The site on this bacterial MaoC-like domain-containing protein posed a mixed chemical problem: greasy side chains on its loops and helices lay beside strands carrying arginine and lysine. A nanobody had to cover the nonpolar surface while accommodating those positive charges.

Target sequence: MCAAIRSTATGVPMPSCVPFDQLEPGQTASLGKTITEADILLFSAVSMDTNPVHLNQELADETLFKGRVAHGMLCGSLISAVLGTVLPGLGTIYLTQSMRFRAPVRIGDTVTAEVEVASLDHEKKRATMRTRCFVRGKVVIEGEAVVIPPTEAVVAVAQNEKRAAE

Starting nanobody: QVQLQESGGGLVQAGGSLRLSCAASGRTIDDYMMGWFRQAPGTEREFVAAINGFVGDTYYADSVKGRFTISIDKAKNTVYLQMNSLKPEDTAVYYCAAVEGISPFLRFQYWGQGTQVTVSS

Structure prediction before any mutation:
């Protein structure tokens, strides 16, 4: 049903929206983003996380990592983007998230966030998603999310909002 | 909670080699940054090398870079420090250390008892 959301008259692609009944264990989705210095500055501002290991190059050069690193939560925030816009997509309710930070991410690294349907709770209509971030094939973040996938009512609202925005 | 036991120290001639081992028990090293520190009499403990137990990235103090190699054997839950081209100034008690997670700072939580390395000239 969500996957059947039609393109608008303008041809703008409809957002992804996969209801519980269309989810299967093993389904995956991902997105990639190169982390820039501007991203780190903006994240520091909005999050209030001004730890100098992210911002002060002279201090960061003296650390074990020999340079500035991205906030772990900045990189982890890409998981939210995949869950909320791709799989299950629009209408997903984000219940829980665990994260283990495995390696630093540097300015210029491309972070690929991947989610995978690990299991389904048919009584509560919830999905457990395996969530990981990679840089050049190495795992930099791993963890798990529990989400509530969108419903038929959410799909109908999404379709109406798409039409109105054209 | 992780427990660390060093071994492999001893007396070696300058220019020689020695391999230190650090056996970890209680917890898998996968979840830790593992490191080696050393302390000579009358000095502060100094960083030697570290390895990320999960991804295997390595870090070295400038004074040992190119001469020492840190490695892990996950099956044995053990960290190694291969020390080559040893100098008298490498003489110290060497400590294995661990901290959970990843850390840009050299603040380790768990420590071994130390093993003496003595490099004669």
């Amino acid at each position: 049903m969500c996957a059947a959301i039609r393109s608008t008259a303008t041809g703008v692609p409809m957002p992804s929206c996969v209801p519980f009944d269309q989810l299967e264990p093993g389904q995956t989705a991902s997105l990639g983003k190169t982390i820039t210095e501007a991203d780190i500055l903006l994240f520091s501002a909005v999050s209030m996380d001004t730890n100098p290991v992210h911002l002060n190059q002279e201090l960061a050069d003296e650390t074990l990592f020999k340079g500035r690193v991205a906030h772990g939560m900045l990189c982890g925030s890409l998981i939210s983007a995949v869950l909320g816009t791709v799989l299950p997509g629009l209408g997903t309710i984000y219940l829980t998230q665990s994260m283990r930070f495995r390696a630093p991410v540097r300015i210029g690294d491309t972070v690929t966030a991947e989610v995978e349907v690990a299991s389904l709770d048919h009584e509560k209509k919830r999905a457990t998603m395996r969530t990981r971030c990679f840089v050049r094939g190495k795992v930099v973040i791993e963890g798990e999310a529990v989400v509530i996938p969108p419903t038929e009512a959410v799909v109908a609202v999404a379709q109406n909002e798409k039409r109105a925005a054209e | 909670q992780v427990q660390l036991q060093e071994s492999g120290g001893g007396l070696v001639q300058a220019g020689g080699s020695l391999r230190l081992s650090c056996a970890a028990s209680g917890r898998t090293i996968d979840d830790y940054m593992m490191g080696w520190f050393r302390q000579a009499p009358g000095t502060e403990r100094e960083f030697v090398a570290a390895i990320n137990g999960f991804v295997g990235d390595t870090y070295y103090a400038d004074s040992v870079k190119g001469r020492f190699t840190i490695s892990i054997d996950k099956a044995k839950n053990t960290v190694y420090l291969q020390m080559n081209s040893l100098k008298p100034e490498d003489t110290a008690v060497y400590y294995c250390a661990a901290v959970e997670g990843i850390s840009p700072f050299l603040r380790f939580q768990y420590w071994g008892q130390g093993t003496q390395v003595t490099v004669s000239s």

All structures and binding outcomes here came from prediction, and none was measured. Numbering runs sequentially along each chain, without an antibody scheme. Each mutant was built on the current lead, initially the starting nanobody, and compared with it.

## Mutant 1: P104I

P104I, in CDR3, was predicted to bind worse than the current lead. The proline had rested against target T63 and F65, sharing a backbone hydrogen bond with target L64. Isoleucine kept all this and reached target V53, although binder D30 lost its backbone hydrogen bond to target R102. The contacts did not clearly explain the decline, and the change was dropped.

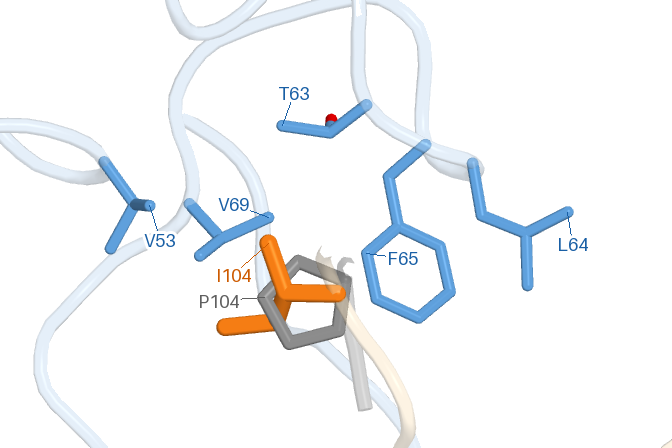
P104I beside target V53, T63, L64 and F65, with the old side chain gray, the new one orange and target residues blue. Each close-up shows one of several predicted models, with close polar atoms joined by dashes; the discussion ignores those that don't recur across predictions.

## Mutant 2: N52M

Introducing N52M in CDR2 gave no real shift in predicted binding. Asparagine had hydrogen-bonded to the backbone of target R102, whereas methionine leaned on target F65. The nonpolar contact may have offset the lost bond. N52 stayed.

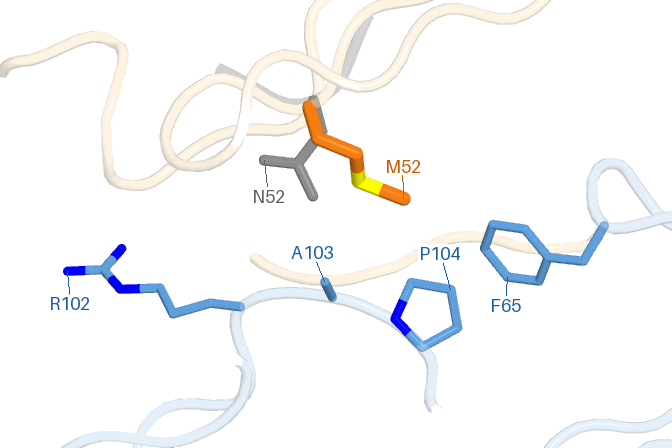
N52M with target F65, R102 and A103.

## Mutant 3: P104Y

The model suggested that P104Y left affinity about where it was. Tyrosine preserved the proline's contacts and added target V53 and V69. Binder D30 again lost its hydrogen bond, so that loss alone was unlikely to explain the isoleucine result. Proline was retained.

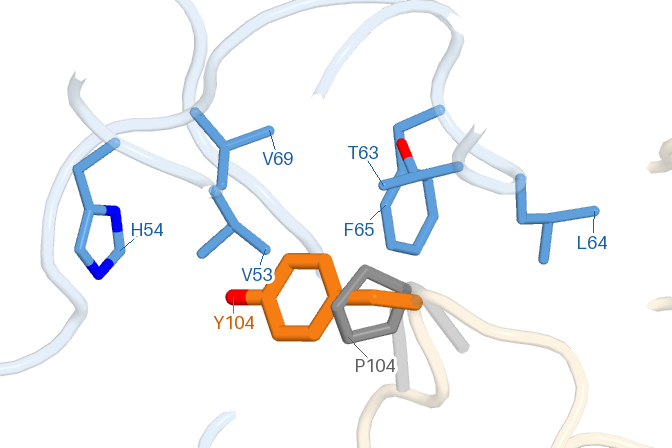
P104Y among target V53, T63, F65 and V69.

## Mutant 4: I102E and F105Y

The CDR3 pair I102E and F105Y was judged worse in predicted binding. Isoleucine had lain along target F101 through P104; glutamate lost target F101 and R102 and met F65. Tyrosine only grazed target N51 and V53, where phenylalanine had sat firmly against V53 and T63. Added polarity probably suited these largely nonpolar contacts poorly, though either change could have been responsible. Neither was kept.

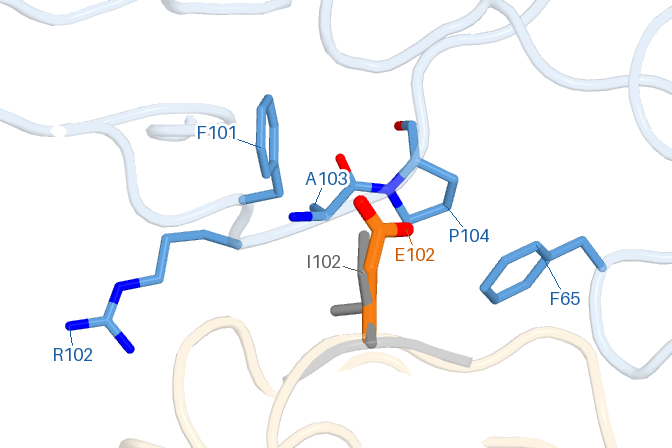
I102E against target F65, F101, R102, A103 and P104.

## Mutant 5: M33L and D57W

Introducing M33L and D57W improved predicted binding. In CDR1, leucine settled against target L64, which methionine had only brushed. In CDR2, tryptophan gave up the aspartate's salt bridge to target K138 and spread across target A103, P104, V135, R136, K138 and V140. Burying that surface plausibly outweighed the ion pair, but the contributions of the two changes could not be separated. This mutant became the current lead.

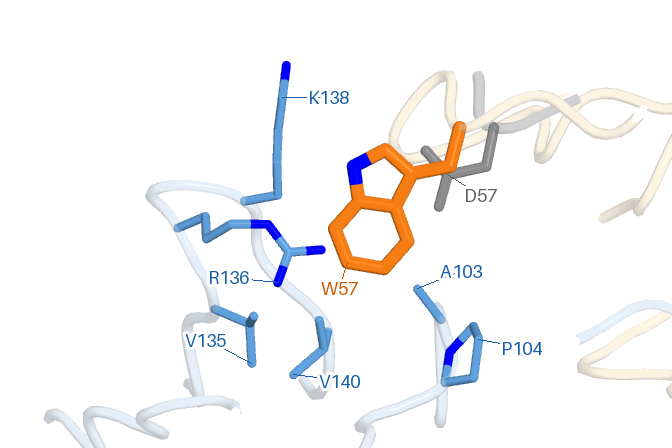
D57W with target A103, P104, V135, R136, K138 and V140.

## Mutant 6: S103E

The model suggested that S103E, in CDR3, raised affinity further. Serine and glutamate alike only skimmed target L64 and F65, so direct contacts did not explain the gain. Better solvation or longer-range attraction to the site's positive charges might have contributed. E103 joined L33 and W57 in the current lead.

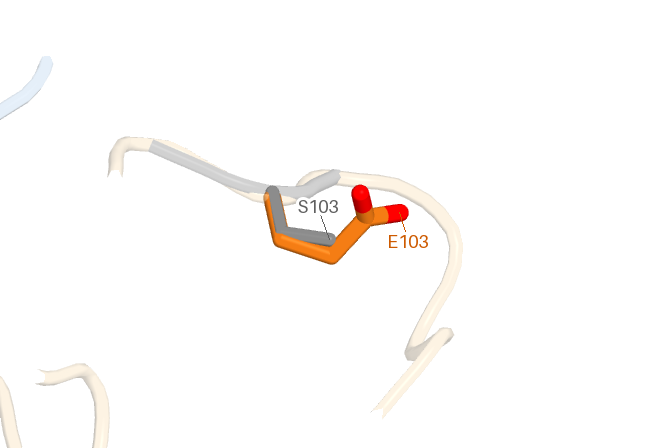
S103E, with no target residue close enough to be drawn.

## Mutant 7: V55S and W57D

V55S with W57D, both in CDR2, was predicted to bind less well. Valine had nestled against target A103 and K138, while serine scarcely reached K138. The restored aspartate lost the tryptophan's whole footprint without recovering its original salt bridge. The result was consistent with this patch needing nonpolar cover, and both changes were discarded.

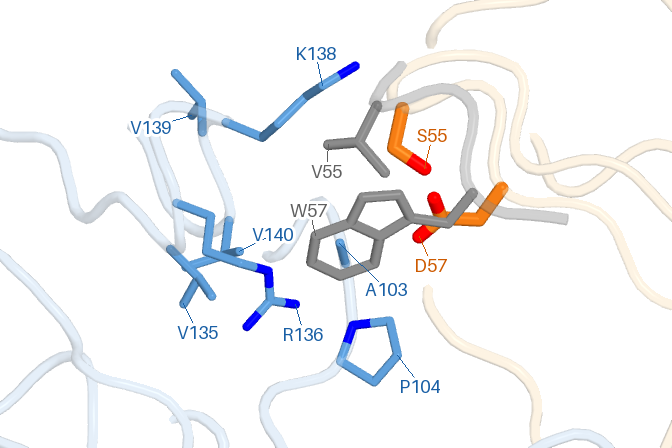
W57D and V55S near target A103, V135, K138 and V140.

## Mutant 8: Y59F and F105L

Introducing Y59F in CDR2 and F105L in CDR3 brought a steep decline in predicted binding. Phenylalanine at 59 kept the tyrosine's contacts with target L64 and F65. Leucine at 105 lost target V53 and L59 and hardly met T63. The smaller side chain seemed unable to span that surface, although the missing tyrosine hydroxyl might also have mattered. The current lead stood.

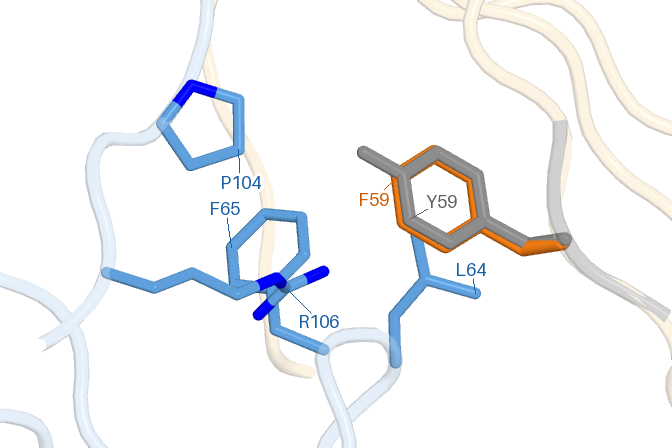
Y59F beside target L64, F65, P104 and R106.

## Mutant 9: D30A and Y59I

The model suggested that D30A, in CDR1, with Y59I left affinity far lower. Alanine kept the backbone hydrogen bond to target R102, and isoleucine still touched target L64 and F65. Their surroundings shifted, however: binder L33 left target L64, and binder V55 moved from target A103 and K138 to V139. Losing either the ring or the negative charge might have unsettled the fit. Both changes were dropped.

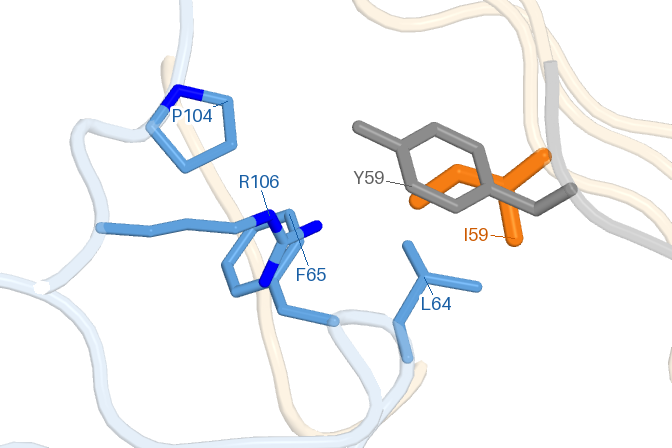
Y59I beside target L64, F65, P104 and R106.

## Mutant 10: D31Q and F54Q

D31Q in CDR1 with F54Q in CDR2 was judged worse in predicted binding. Neutral Q31 could not maintain the aspartate's salt bridges to target R100 and R102, and binder E100 also lost its bridge to R100. Q54 hydrogen-bonded to target R102 but gave up the phenylalanine's contact with target V139. The new bond apparently failed to repay the lost ion pairs and packing. Neither change was kept.

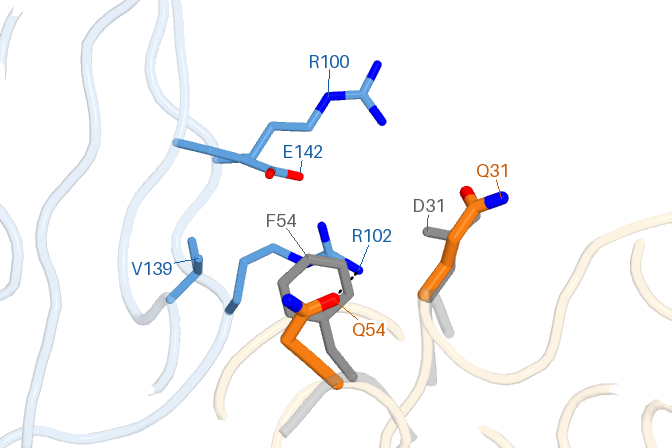
F54Q and D31Q with target R100, R102, V139 and E142.

## Mutant 11: P104F

Introducing P104F left predicted binding essentially unchanged. Like tyrosine earlier, phenylalanine retained the proline's contacts and extended to target V53 and V69. The position seemed to tolerate a flat ring, with the extra contact perhaps balancing the loss of proline's rigidity. Proline remained.

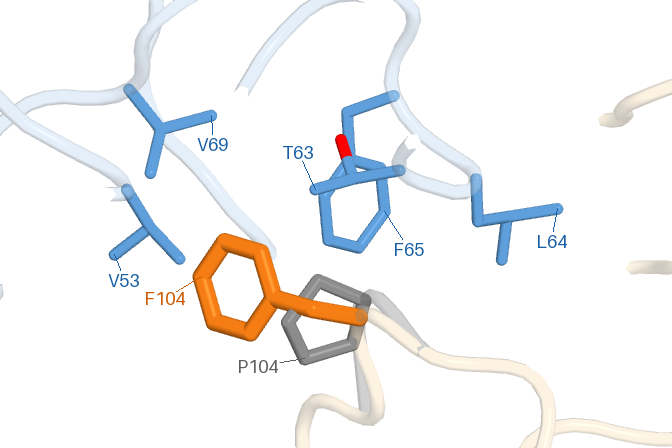
P104F among target V53, T63, F65 and V69.

## Mutant 12: V55W and Y59L

The model suggested that V55W with Y59L lowered affinity sharply. The complex could not be placed reliably, so nothing could be said about what replaced the valine's contacts with target A103 and K138 or the tyrosine's with L64 and F65. Crowding beside binder W57 and loss of the tyrosine were both possible causes. The pair was discarded.

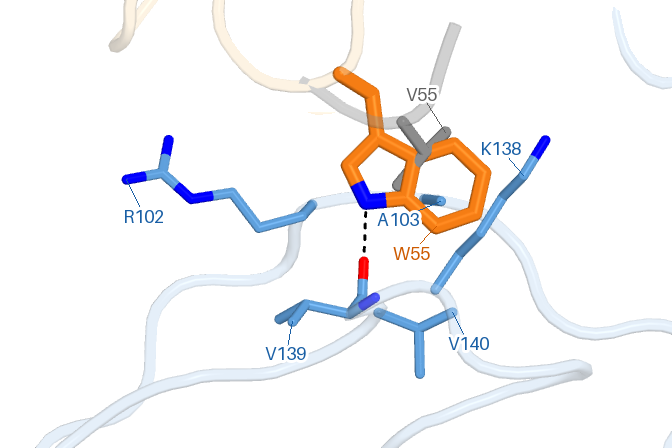
V55W with target R102, A103, K138 and V139.

## Mutant 13: F54V and Y59E

F54V with Y59E was predicted to bind far worse than the current lead. Valine still met target R102 but fell short of V139. Glutamate traded target F65 for K66, and binder W57 shifted away from target A103, V135 and K138 toward L64 and F65. The aromatic residues may have helped hold CDR2 in place, and both were retained.

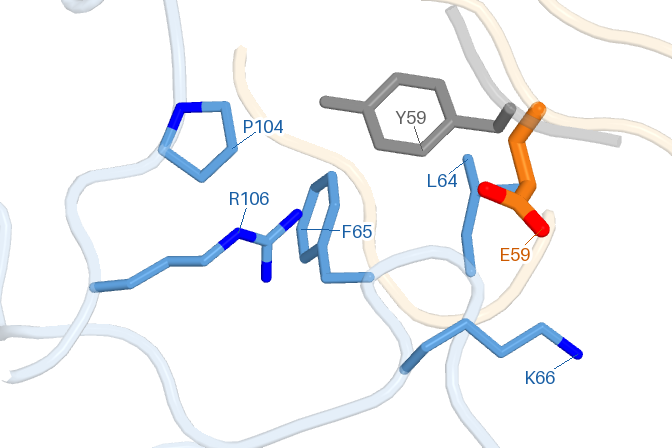
Y59E near target L64, F65 and K66.

## Mutant 14: E103F

Introducing E103F reduced predicted binding. Phenylalanine, like glutamate, made only glancing contact with target L64 and F65. The contacts offered no explanation, but a largely exposed position would be expected to suit a charge better than a ring with nothing to cover. E103 stayed.

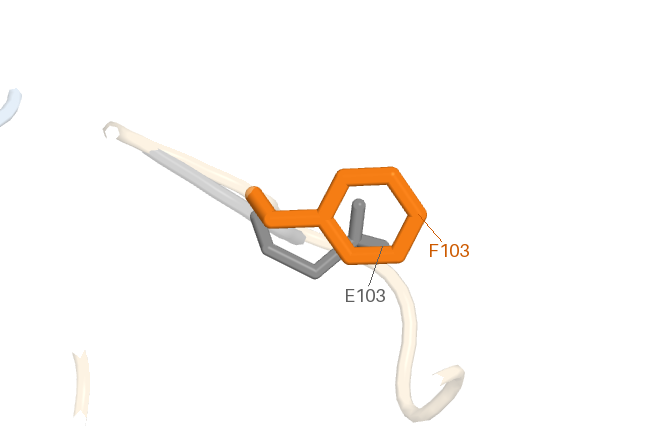
E103F, with no target residue near enough to be shown.

## Mutant 15: F54Y and V55D

The model suggested that F54Y with V55D left affinity lower. Tyrosine preserved the contacts with target R102 and V139. Aspartate pulled back from target A103 and K138 without forming a salt bridge, and binder W57 lost target A103, P104 and V135. The charge at 55 was the likelier disruption, though it was not tested alone. Neither change was adopted.

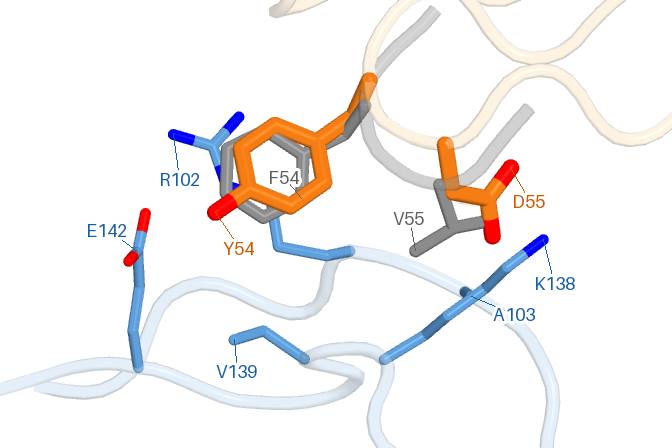
F54Y and V55D with target R102, A103, K138 and V139.

## What the predictions favored

The best design was mutant 6, carrying M33L, D57W and S103E. It had a confidently modelled interface and was predicted to bind far better than the starting nanobody.

Final nanobody: QVQLQESGGGLVQAGGSLRLSCAASGRTIDDYLMGWFRQAPGTEREFVAAINGFVGWTYYADSVKGRFTISIDKAKNTVYLQMNSLKPEDTAVYYCAAVEGIEPFLRFQYWGQGTQVTVSS

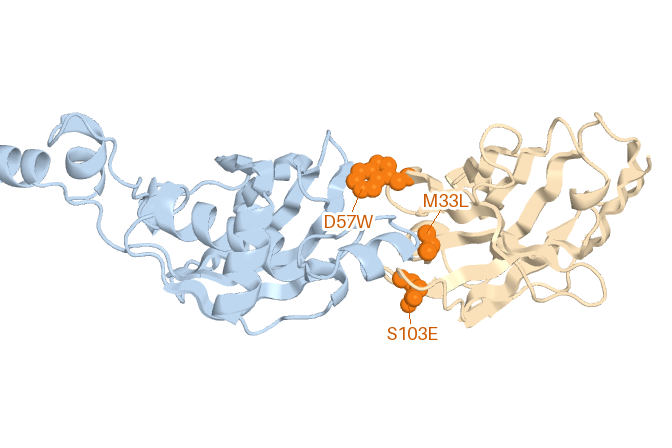
The final complex, with the target pale blue, the binder pale orange and the changed side chains as orange spheres.

The predictions favored nonpolar cover over most of the site. Binder W57 and V55 lay over the patch around target A103 and K138, while binder L33, F47, Y59 and L106 gathered around target L64. Binder I102 spanned target F65 and F101 through P104, and the ring of binder F105 reached target V53, L59 and T63. Negative charge suited binder 31 and 100, facing the target's arginines, and binder 103 at the margin. Binder F54 lay against target R102 and V139.

Binder 52 tolerated methionine and 104 tolerated aromatic rings, without predicted gain. The predictions disfavored isoleucine at 104 and phenylalanine at 103. They also argued against polar residues at binder 55 or 102, shrinking the rings at 54, 57 or 105, and neutralizing D31, although that evidence came from paired changes. Every mutant that replaced binder Y59 was predicted to be far worse, always alongside a second change, which made tyrosine the prudent choice there.